Client: How does a binder cover a surface where greasy side chains and exposed backbone lie among charged residues that prefer water? My target is a bacterial fluoroacetyl-CoA-specific thioesterase-like domain-containing protein, and I start from an 87-residue minibinder.

Target: MSQKLKQNQTSEAVLTVKPSDLASALPLTSEDSFPEVFATSRMIALMELAAARMMKPLLKQEELSVGVGVNIIHTAATTVGEEVKAVARFLKLEGKLYHFSVEVFDNGGLVGKGEHTRAIVATERLINSAKKRLNKEL

Starting binder: NSDEDLRKLPEEELMRRFAAMVLEGTRESLVAAADFVERSGNEALEKMYDDSHNDAIDAMKSGEGDTVDDYFKLLRKHLIAAYRRSQ

Computed backbone of the complex, before any changes:
Amino acid sequence: MSQKLKQNQTSEAVLTVKPSDLASALPLTSEDSFPEVFATSRMIALMELAAARMMKPLLKQEELSVGVGVNIIHTAATTVGEEVKAVARFLKLEGKLYHFSVEVFDNGGLVGKGEHTRAIVATERLINSAKKRLNKEL
Amino acid sequence: NSDEDLRKLPEEELMRRFAAMVLEGTRESLVAAADFVERSGNEALEKMYDDSHNDAIDAMKSGEGDTVDDYFKLLRKHLIAAYRRSQ
Repeated sequence: MSQKLKQNQTSEAVLTVKPSDLASALPLTSEDSFPEVFATSRMIALMELAAARMMKPLLKQEELSVGVGVNIIHTAATTVGEEVKAVARFLKLEGKLYHFSVEVFDNGGLVGKGEHTRAIVATERLINSAKKRLNKEL
Repeated sequence: NSDEDLRKLPEEELMRRFAAMVLEGTRESLVAAADFVERSGNEALEKMYDDSHNDAIDAMKSGEGDTVDDYFKLLRKHLIAAYRRSQ
């Protein structure tokens, strides 16, 4: 069984924009204000999910994919209740790095696009390394 | 398969060729090293590359780099250390 992605293979993730997906849900204090439109951070999360779904069959036991790079633009606003769809397209494997193009659409068309890079990691190693950096091994 | 059959080479020769690509250290050379390791079928080289890849990602996530170019610099650093330990 081959565990390789095919060039230009696609995968997608879809959501209906909820109030928790709006930029207006991002404030940490009452001093923060953002509009009631689909948050760029949530669009990025949807793009990552589309790419990660494509990578799922490649994962060995105790592996997951993580984002290494995100380079996108958000070009149109989407309101609550609208459906948005992220489409990831596999561009190439560069050593151990998986490169994707990512696009997001609403009913009005393209609302965001860019490139995304992911890597497969051993989850336990990543968590332990993070704890070590934060000096929690002591 | 008309290409050289790396699976038939002695491990010492595989290690020498691998080290040369790592020491060259360009992004392209490190990518070629990954292909070389896969084609060799050598489990020790595969493990060395995979461990160094994970170390590079860990370093990135620990703030030691923030670009894909930084990833390759960190990958080279960890590959060199792993090669030296294997000597």

Consultant: Initially, binder helix 3 lies against the target's strands and the helix bearing Arg125 and Leu126, while binder helices 2 and 4 meet the target's stretch from Glu94 to Leu97. All structures and binding effects here are computed, not measured.

Client: Each design makes replacements in the running best binder. Is the effect of valine 31 to alanine with lysine 61 to phenylalanine positive, negative, or null?

Consultant: Positive for predicted affinity, so both carry forward. Lys61 touches target Leu126 and hydrogen-bonds to the Gly67 backbone; Phe61 gives up that bond and rests on target Val66 and Leu126, a nonpolar patch that plausibly suits a ring. Ala31 keeps target Glu94 but leaves Gly95, and binder Asn54 loses its bond to target Ala122. Neither replacement earns sole credit.

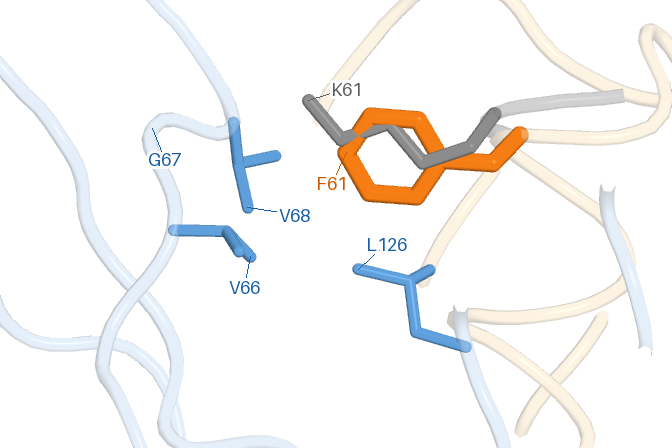
Lysine 61 to phenylalanine, old side chain gray and new orange, with target Val66, Gly67 and Leu126 in blue. Only one of the repeated predictions is pictured each time, with dashes for its possible hydrogen bonds; only those that persist from model to model count as bonds in the text.

Client: Does alanine 34 to leucine with phenylalanine 72 to histidine improve binding, or is it a liability?

Consultant: It's a predicted liability. Leu34 meets target Gly95 as alanine does, but His72 only grazes target Glu94 and Leu97, where phenylalanine sits snugly. A smaller, polar ring may cover them poorly. Binder Glu38 also loses its salt bridge to target Lys4.

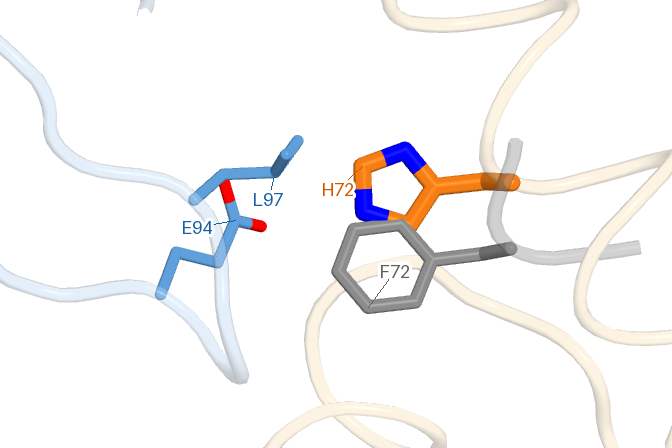
Phenylalanine 72 to histidine, beside target Glu94 and Leu97.

Client: I'm worried arginine 27 to lysine with phenylalanine 61 to aspartate might wreck binding. Should I be?

Consultant: Yes, binding is predicted to worsen greatly. Lys27 preserves the salt bridge to target Glu94. Asp61 gains a backbone hydrogen bond with target Arg133 but abandons Val66 and Leu126, probably because a carboxylate is costly to bury against hydrocarbon.

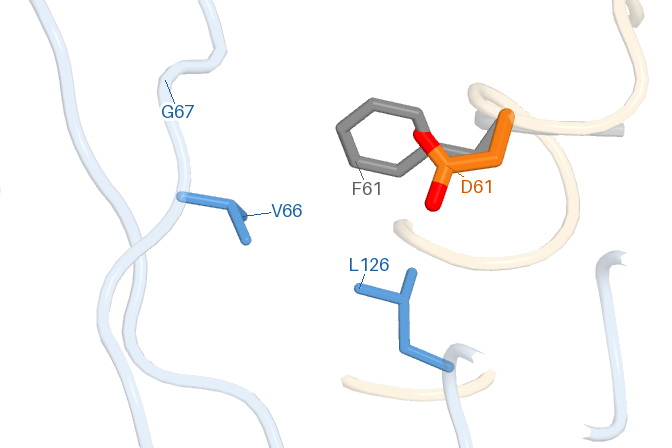
Phenylalanine 61 to aspartate, with target Val66, Gly67 and Leu126.

Client: Would arginine 27 to serine with phenylalanine 61 to aspartate be a step backward?

Consultant: Yes, modelled binding worsens. Ser27 hardly reaches target Glu94, and Asp61 finds no lasting partner to replace the ring's packing. The contacts don't explain why this design suffers less than the lysine version.

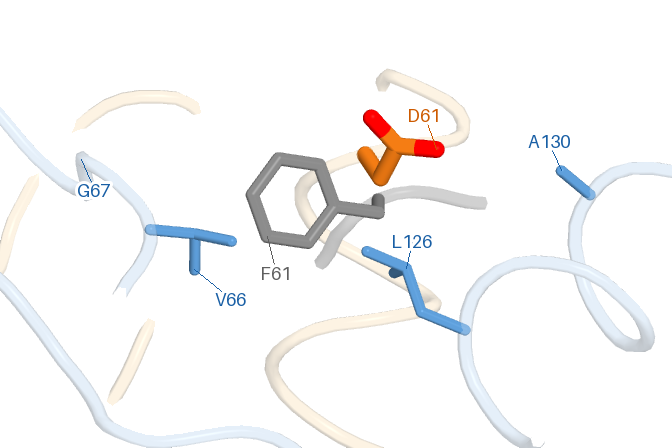
Phenylalanine 61 to aspartate, with target Val66, Leu126 and Ala130.

Client: Is glutamate 38 to glutamine with phenylalanine 72 to tryptophan harmful or helpful?

Consultant: Harmful, by prediction. Neutral Gln38 gives up the salt bridge to target Lys4. Trp72 retains target Glu94 and Leu97, but binder Val68 comes off that leucine, perhaps displaced by the larger ring.

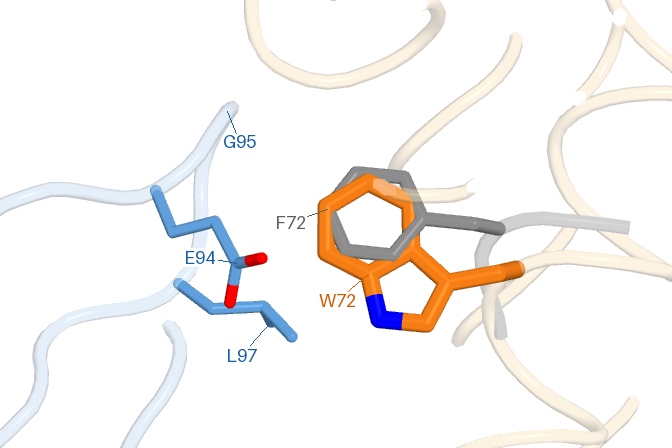
Phenylalanine 72 to tryptophan, near target Glu94, Gly95 and Leu97.

Client: Would arginine 27 to asparagine with phenylalanine 61 to tyrosine tighten or loosen the grip?

Consultant: Loosen it, the predictions say. Tyr61 keeps target Val66 and Leu126 and adds a hydrogen bond to the Gly67 backbone. Short, neutral Asn27 loses the salt bridge to target Glu94, making it the likelier cause, though tyrosine isn't tested alone.

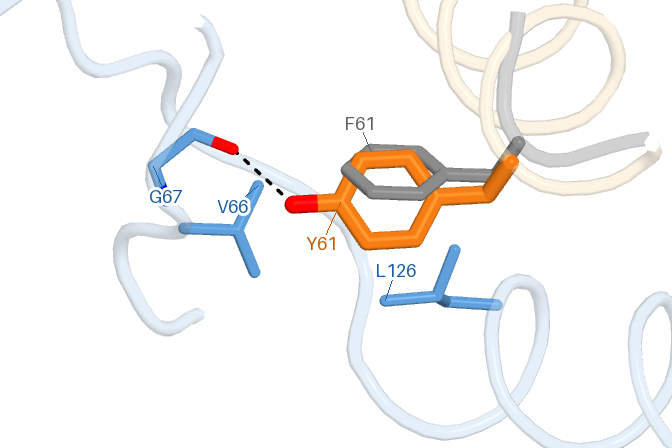
Phenylalanine 61 to tyrosine, beside target Val66, Gly67 and Leu126.

Client: Is the effect of aspartate 51 to glutamine with tyrosine 71 to isoleucine positive, negative, or null?

Consultant: Roughly null as computed, so the running best stays. Asp51 only brushes target Arg125, leaving Gln51 little to lose, and Ile71 meets target Leu97 as tyrosine does. Another hydrophobic side chain may suffice there, although some contacts elsewhere lapse, including binder His53's bond to the target's Ile120 backbone.

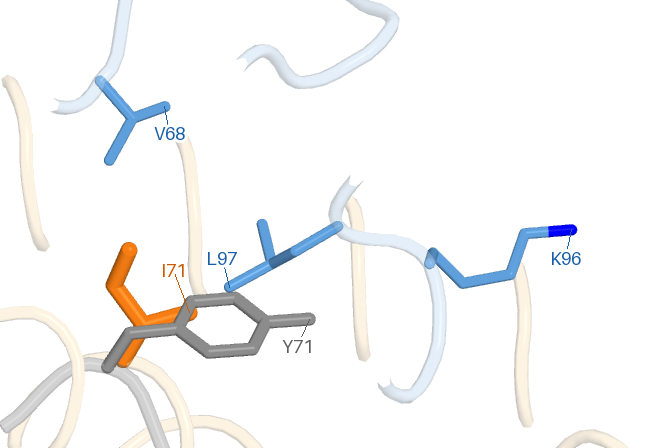
Tyrosine 71 to isoleucine, with target Val68, Lys96 and Leu97.

Client: Does arginine 27 to phenylalanine with alanine 34 to isoleucine improve binding, or is it a liability?

Consultant: It's a severe predicted liability. No reliable binding arrangement emerges, so the new contacts are unknown. Phenylalanine cannot replace arginine's charge at target Glu94, and branched isoleucine might crowd target Gly95.

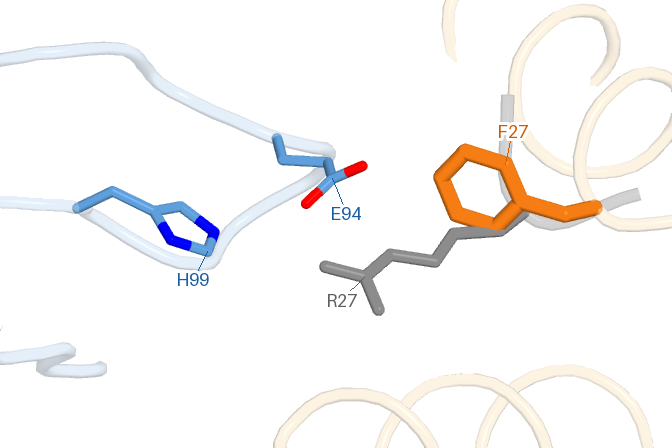
Arginine 27 to phenylalanine, with target Glu94 and His99.

Client: Should I worry about alanine 34 to glutamate with serine 62 to lysine?

Consultant: Yes, binding is expected to weaken. Glu34 still touches target Gly95, and Lys62 still touches target Arg133, so the contacts alone give no reason. Repulsion between that lysine and arginine is one possibility.

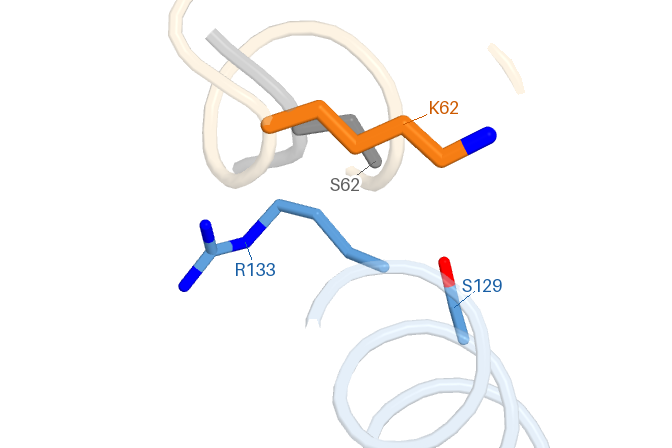
Serine 62 to lysine, near target Ser129 and Arg133.

Client: Would arginine 27 to tyrosine with tyrosine 71 to phenylalanine set this binder back?

Consultant: Yes, a long way in predicted binding. The binder's placement is too uncertain to read contacts. Phe71 keeps a ring that could cover target Leu97, so I suspect the missing positive charge opposite target Glu94 more.

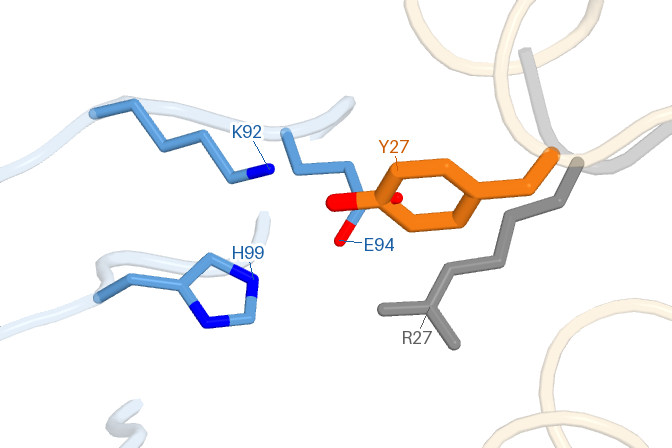
Arginine 27 to tyrosine, laid onto the earlier design's pose, with target Lys92, Glu94 and His99.

Client: Is alanine 34 to isoleucine with asparagine 54 to arginine harmful or helpful?

Consultant: Very harmful, as modelled, and the complex has no trustworthy geometry. In the running best, Ala34 lies against target Gly95 and Asn54 against target Arg125. Bulk at the former and like charge at the latter could both interfere.

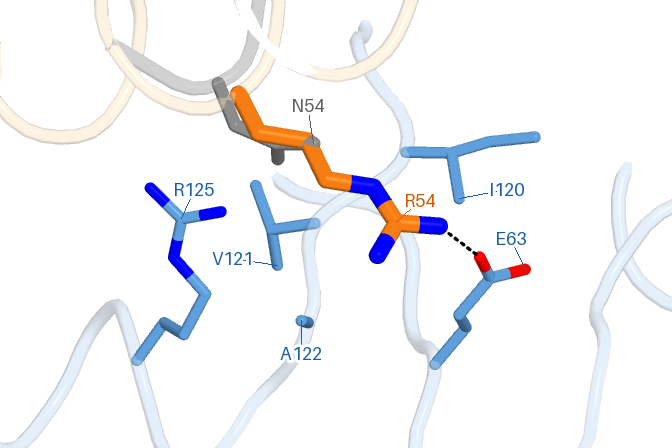
Asparagine 54 to arginine, with target Val121, Ala122 and Arg125.

Client: Would alanine 31 to proline with serine 62 to glutamine tighten or loosen the hold?

Consultant: The predicted hold loosens. Pro31 adds contact with target Gly95, and Gln62 keeps target Arg133 while hydrogen-bonding to Ser129. However, binder Arg27 no longer nestles against target Glu94. Proline lacks the backbone hydrogen a helix uses, so it may distort helix 2.

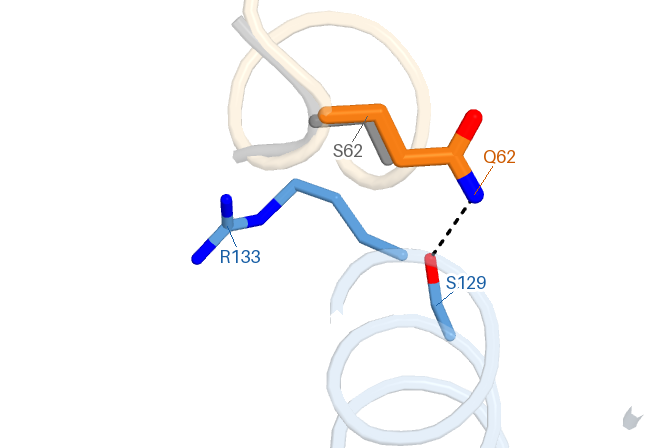
Serine 62 to glutamine, beside target Ser129 and Arg133.

Client: Alanine 31 to serine with alanine 34 to valine: positive, negative, or null?

Consultant: Negative for computed affinity. Ser31 adds a hydrogen bond to the target's Gly95 backbone, and Val34 stays against that glycine, but binder Arg27 again loses its packing with target Glu94. The new bond may not repay the cost of stripping water from serine.

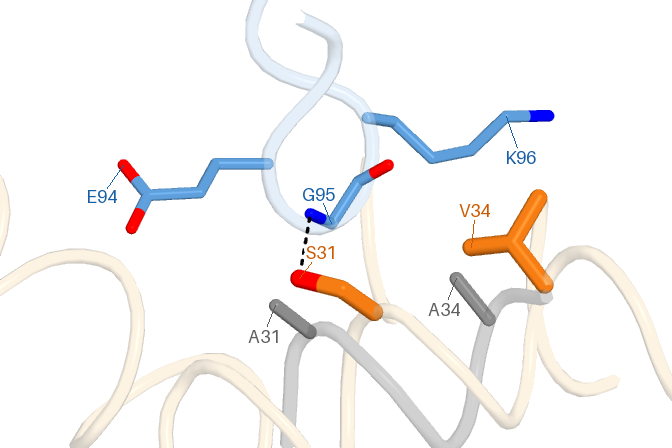
Alanine 31 to serine and alanine 34 to valine, with target Glu94, Gly95 and Lys96.

Client: Does asparagine 54 to glutamine with aspartate 58 to phenylalanine improve binding, or is it a liability?

Consultant: It improves predicted binding greatly, and this design becomes the running best. Phe58 surrenders aspartate's salt bridge to target Arg125, yet still lies against Arg125 and Ser129 and now covers Val121 and Leu126. The longer Gln54 keeps target Arg125, reaches Val121 and hydrogen-bonds to the Ala122 backbone. Binder Asp51 picks up a salt bridge to that arginine. Together, the replacements seem to bury more nonpolar surface while keeping its charge paired, although binder Asp50 now sits near the like charge of target Glu63.

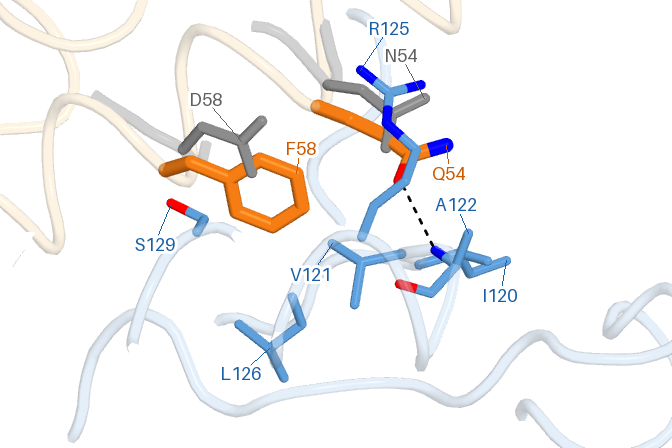
Aspartate 58 to phenylalanine and asparagine 54 to glutamine, with target Val121, Ala122, Arg125 and Leu126.

Client: Should I be concerned about alanine 31 to threonine with glutamine 54 to asparagine?

Consultant: Yes, binding is predicted to worsen. Asn54 keeps the bond to target Ala122 but withdraws from Val121 and Arg125, suggesting that glutamine's extra carbon matters. Thr31 could also contribute: it bonds to the target's Gly95 backbone, while binder Ala34 leaves that glycine and binder Glu38 leaves target Lys4.

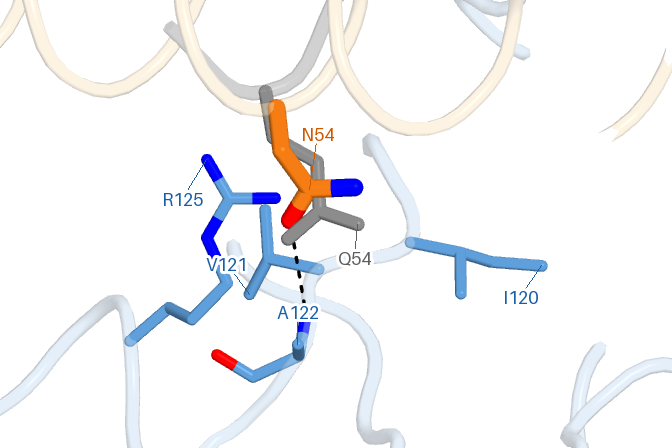
Glutamine 54 to asparagine, near target Val121, Ala122 and Arg125.

Client: Would glutamate 38 to glutamine with tyrosine 71 to proline be a step backward?

Consultant: Yes, a large one in the predictions. Gln38 forfeits the salt bridge to target Lys4, and both Pro71 and binder Val68 lose target Leu97. Since isoleucine appears tolerable at binder position 71, proline may be disturbing helix 4 as well as removing hydrophobic cover.

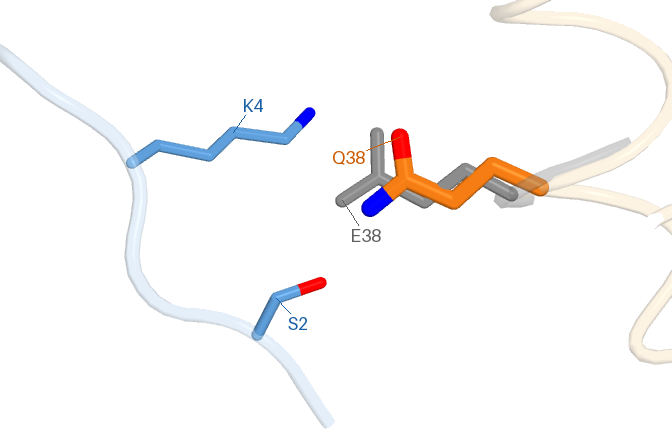
Glutamate 38 to glutamine, with target Ser2 and Lys4.

Client: Is arginine 27 to phenylalanine with aspartate 50 to asparagine harmful or helpful?

Consultant: Very harmful to expected binding. Phe27 touches target Glu94 without pairing its charge. Asn50 removes the like charge near target Glu63 but also the salt bridge to Lys96. The lost attractions apparently outweigh any relief.

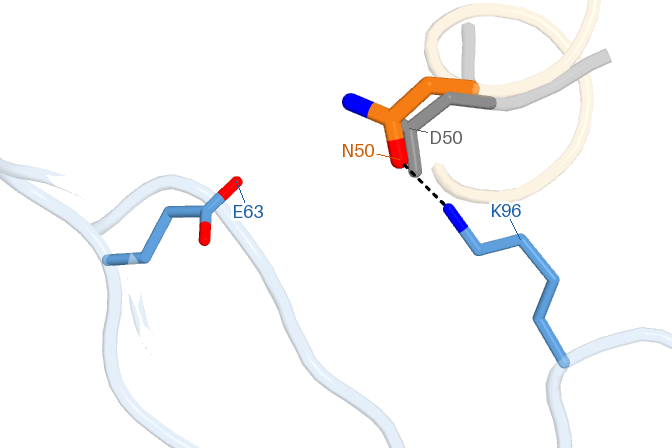
Aspartate 50 to asparagine, with target Glu63 and Lys96.

Client: Would glutamate 38 to arginine with aspartate 55 to proline tighten or loosen the grip?

Consultant: Loosen it sharply, as modelled. Arg38 trades the salt bridge with target Lys4 for contact with Leu93 and a bond to the Gly95 backbone. Pro55 scarcely meets target Arg125, which loses its salt bridges from binder positions 51 and 55. Proline may also bend helix 3.

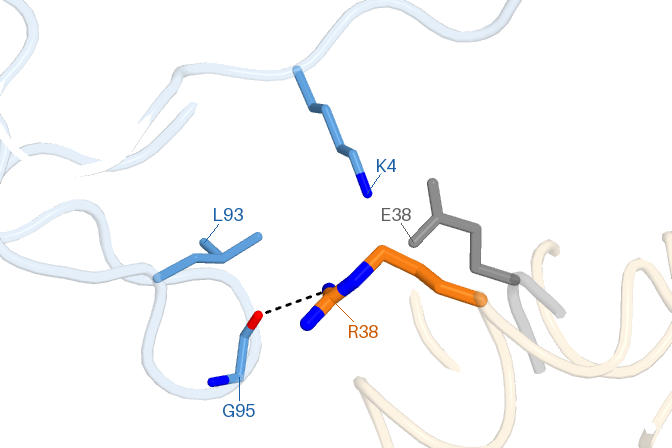
Glutamate 38 to arginine, with target Lys4, Leu93 and Gly95.

Client: Which design is best overall?

Consultant: The one combining valine 31 to alanine, lysine 61 to phenylalanine, asparagine 54 to glutamine and aspartate 58 to phenylalanine. It is predicted to bind far better than the start, with a confidently modelled interface.

Final binder: NSDEDLRKLPEEELMRRFAAMVLEGTRESLAAAADFVERSGNEALEKMYDDSHQDAIFAMFSGEGDTVDDYFKLLRKHLIAAYRRSQ

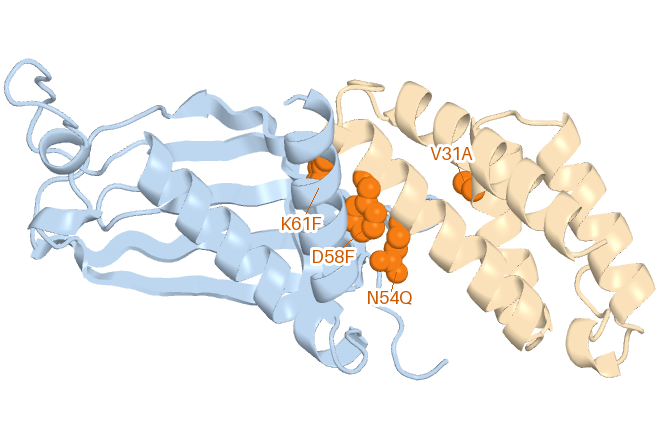
The final complex, target pale blue and binder pale orange, with side chains that differ from the start as orange spheres.

Client: So what does this target want from a binder?

Consultant: The predictions favor a hydrophobic center on binder helix 3: Phe58 and Phe61 over target Val66, Val121 and Leu126, with Gln54 long enough both to pack and to reach the target's backbone. They favor complementary charges around it, with binder Arg27 at target Glu94, Glu38 at target Lys4, Asp50 at target Lys96, and Asp51 and Asp55 at target Arg125. Small alanines suit binder positions 31 and 34, and hydrophobic side chains at 68, 71 and 72 cover the target's Leu97 and Glu94.

They disfavor designs with helix prolines, aspartate at binder position 61, an uncharged residue at 27 or extra bulk at 34, and an added hydrogen bond guarantees no gain. Because the replacements come in pairs, each single-position preference remains an inference.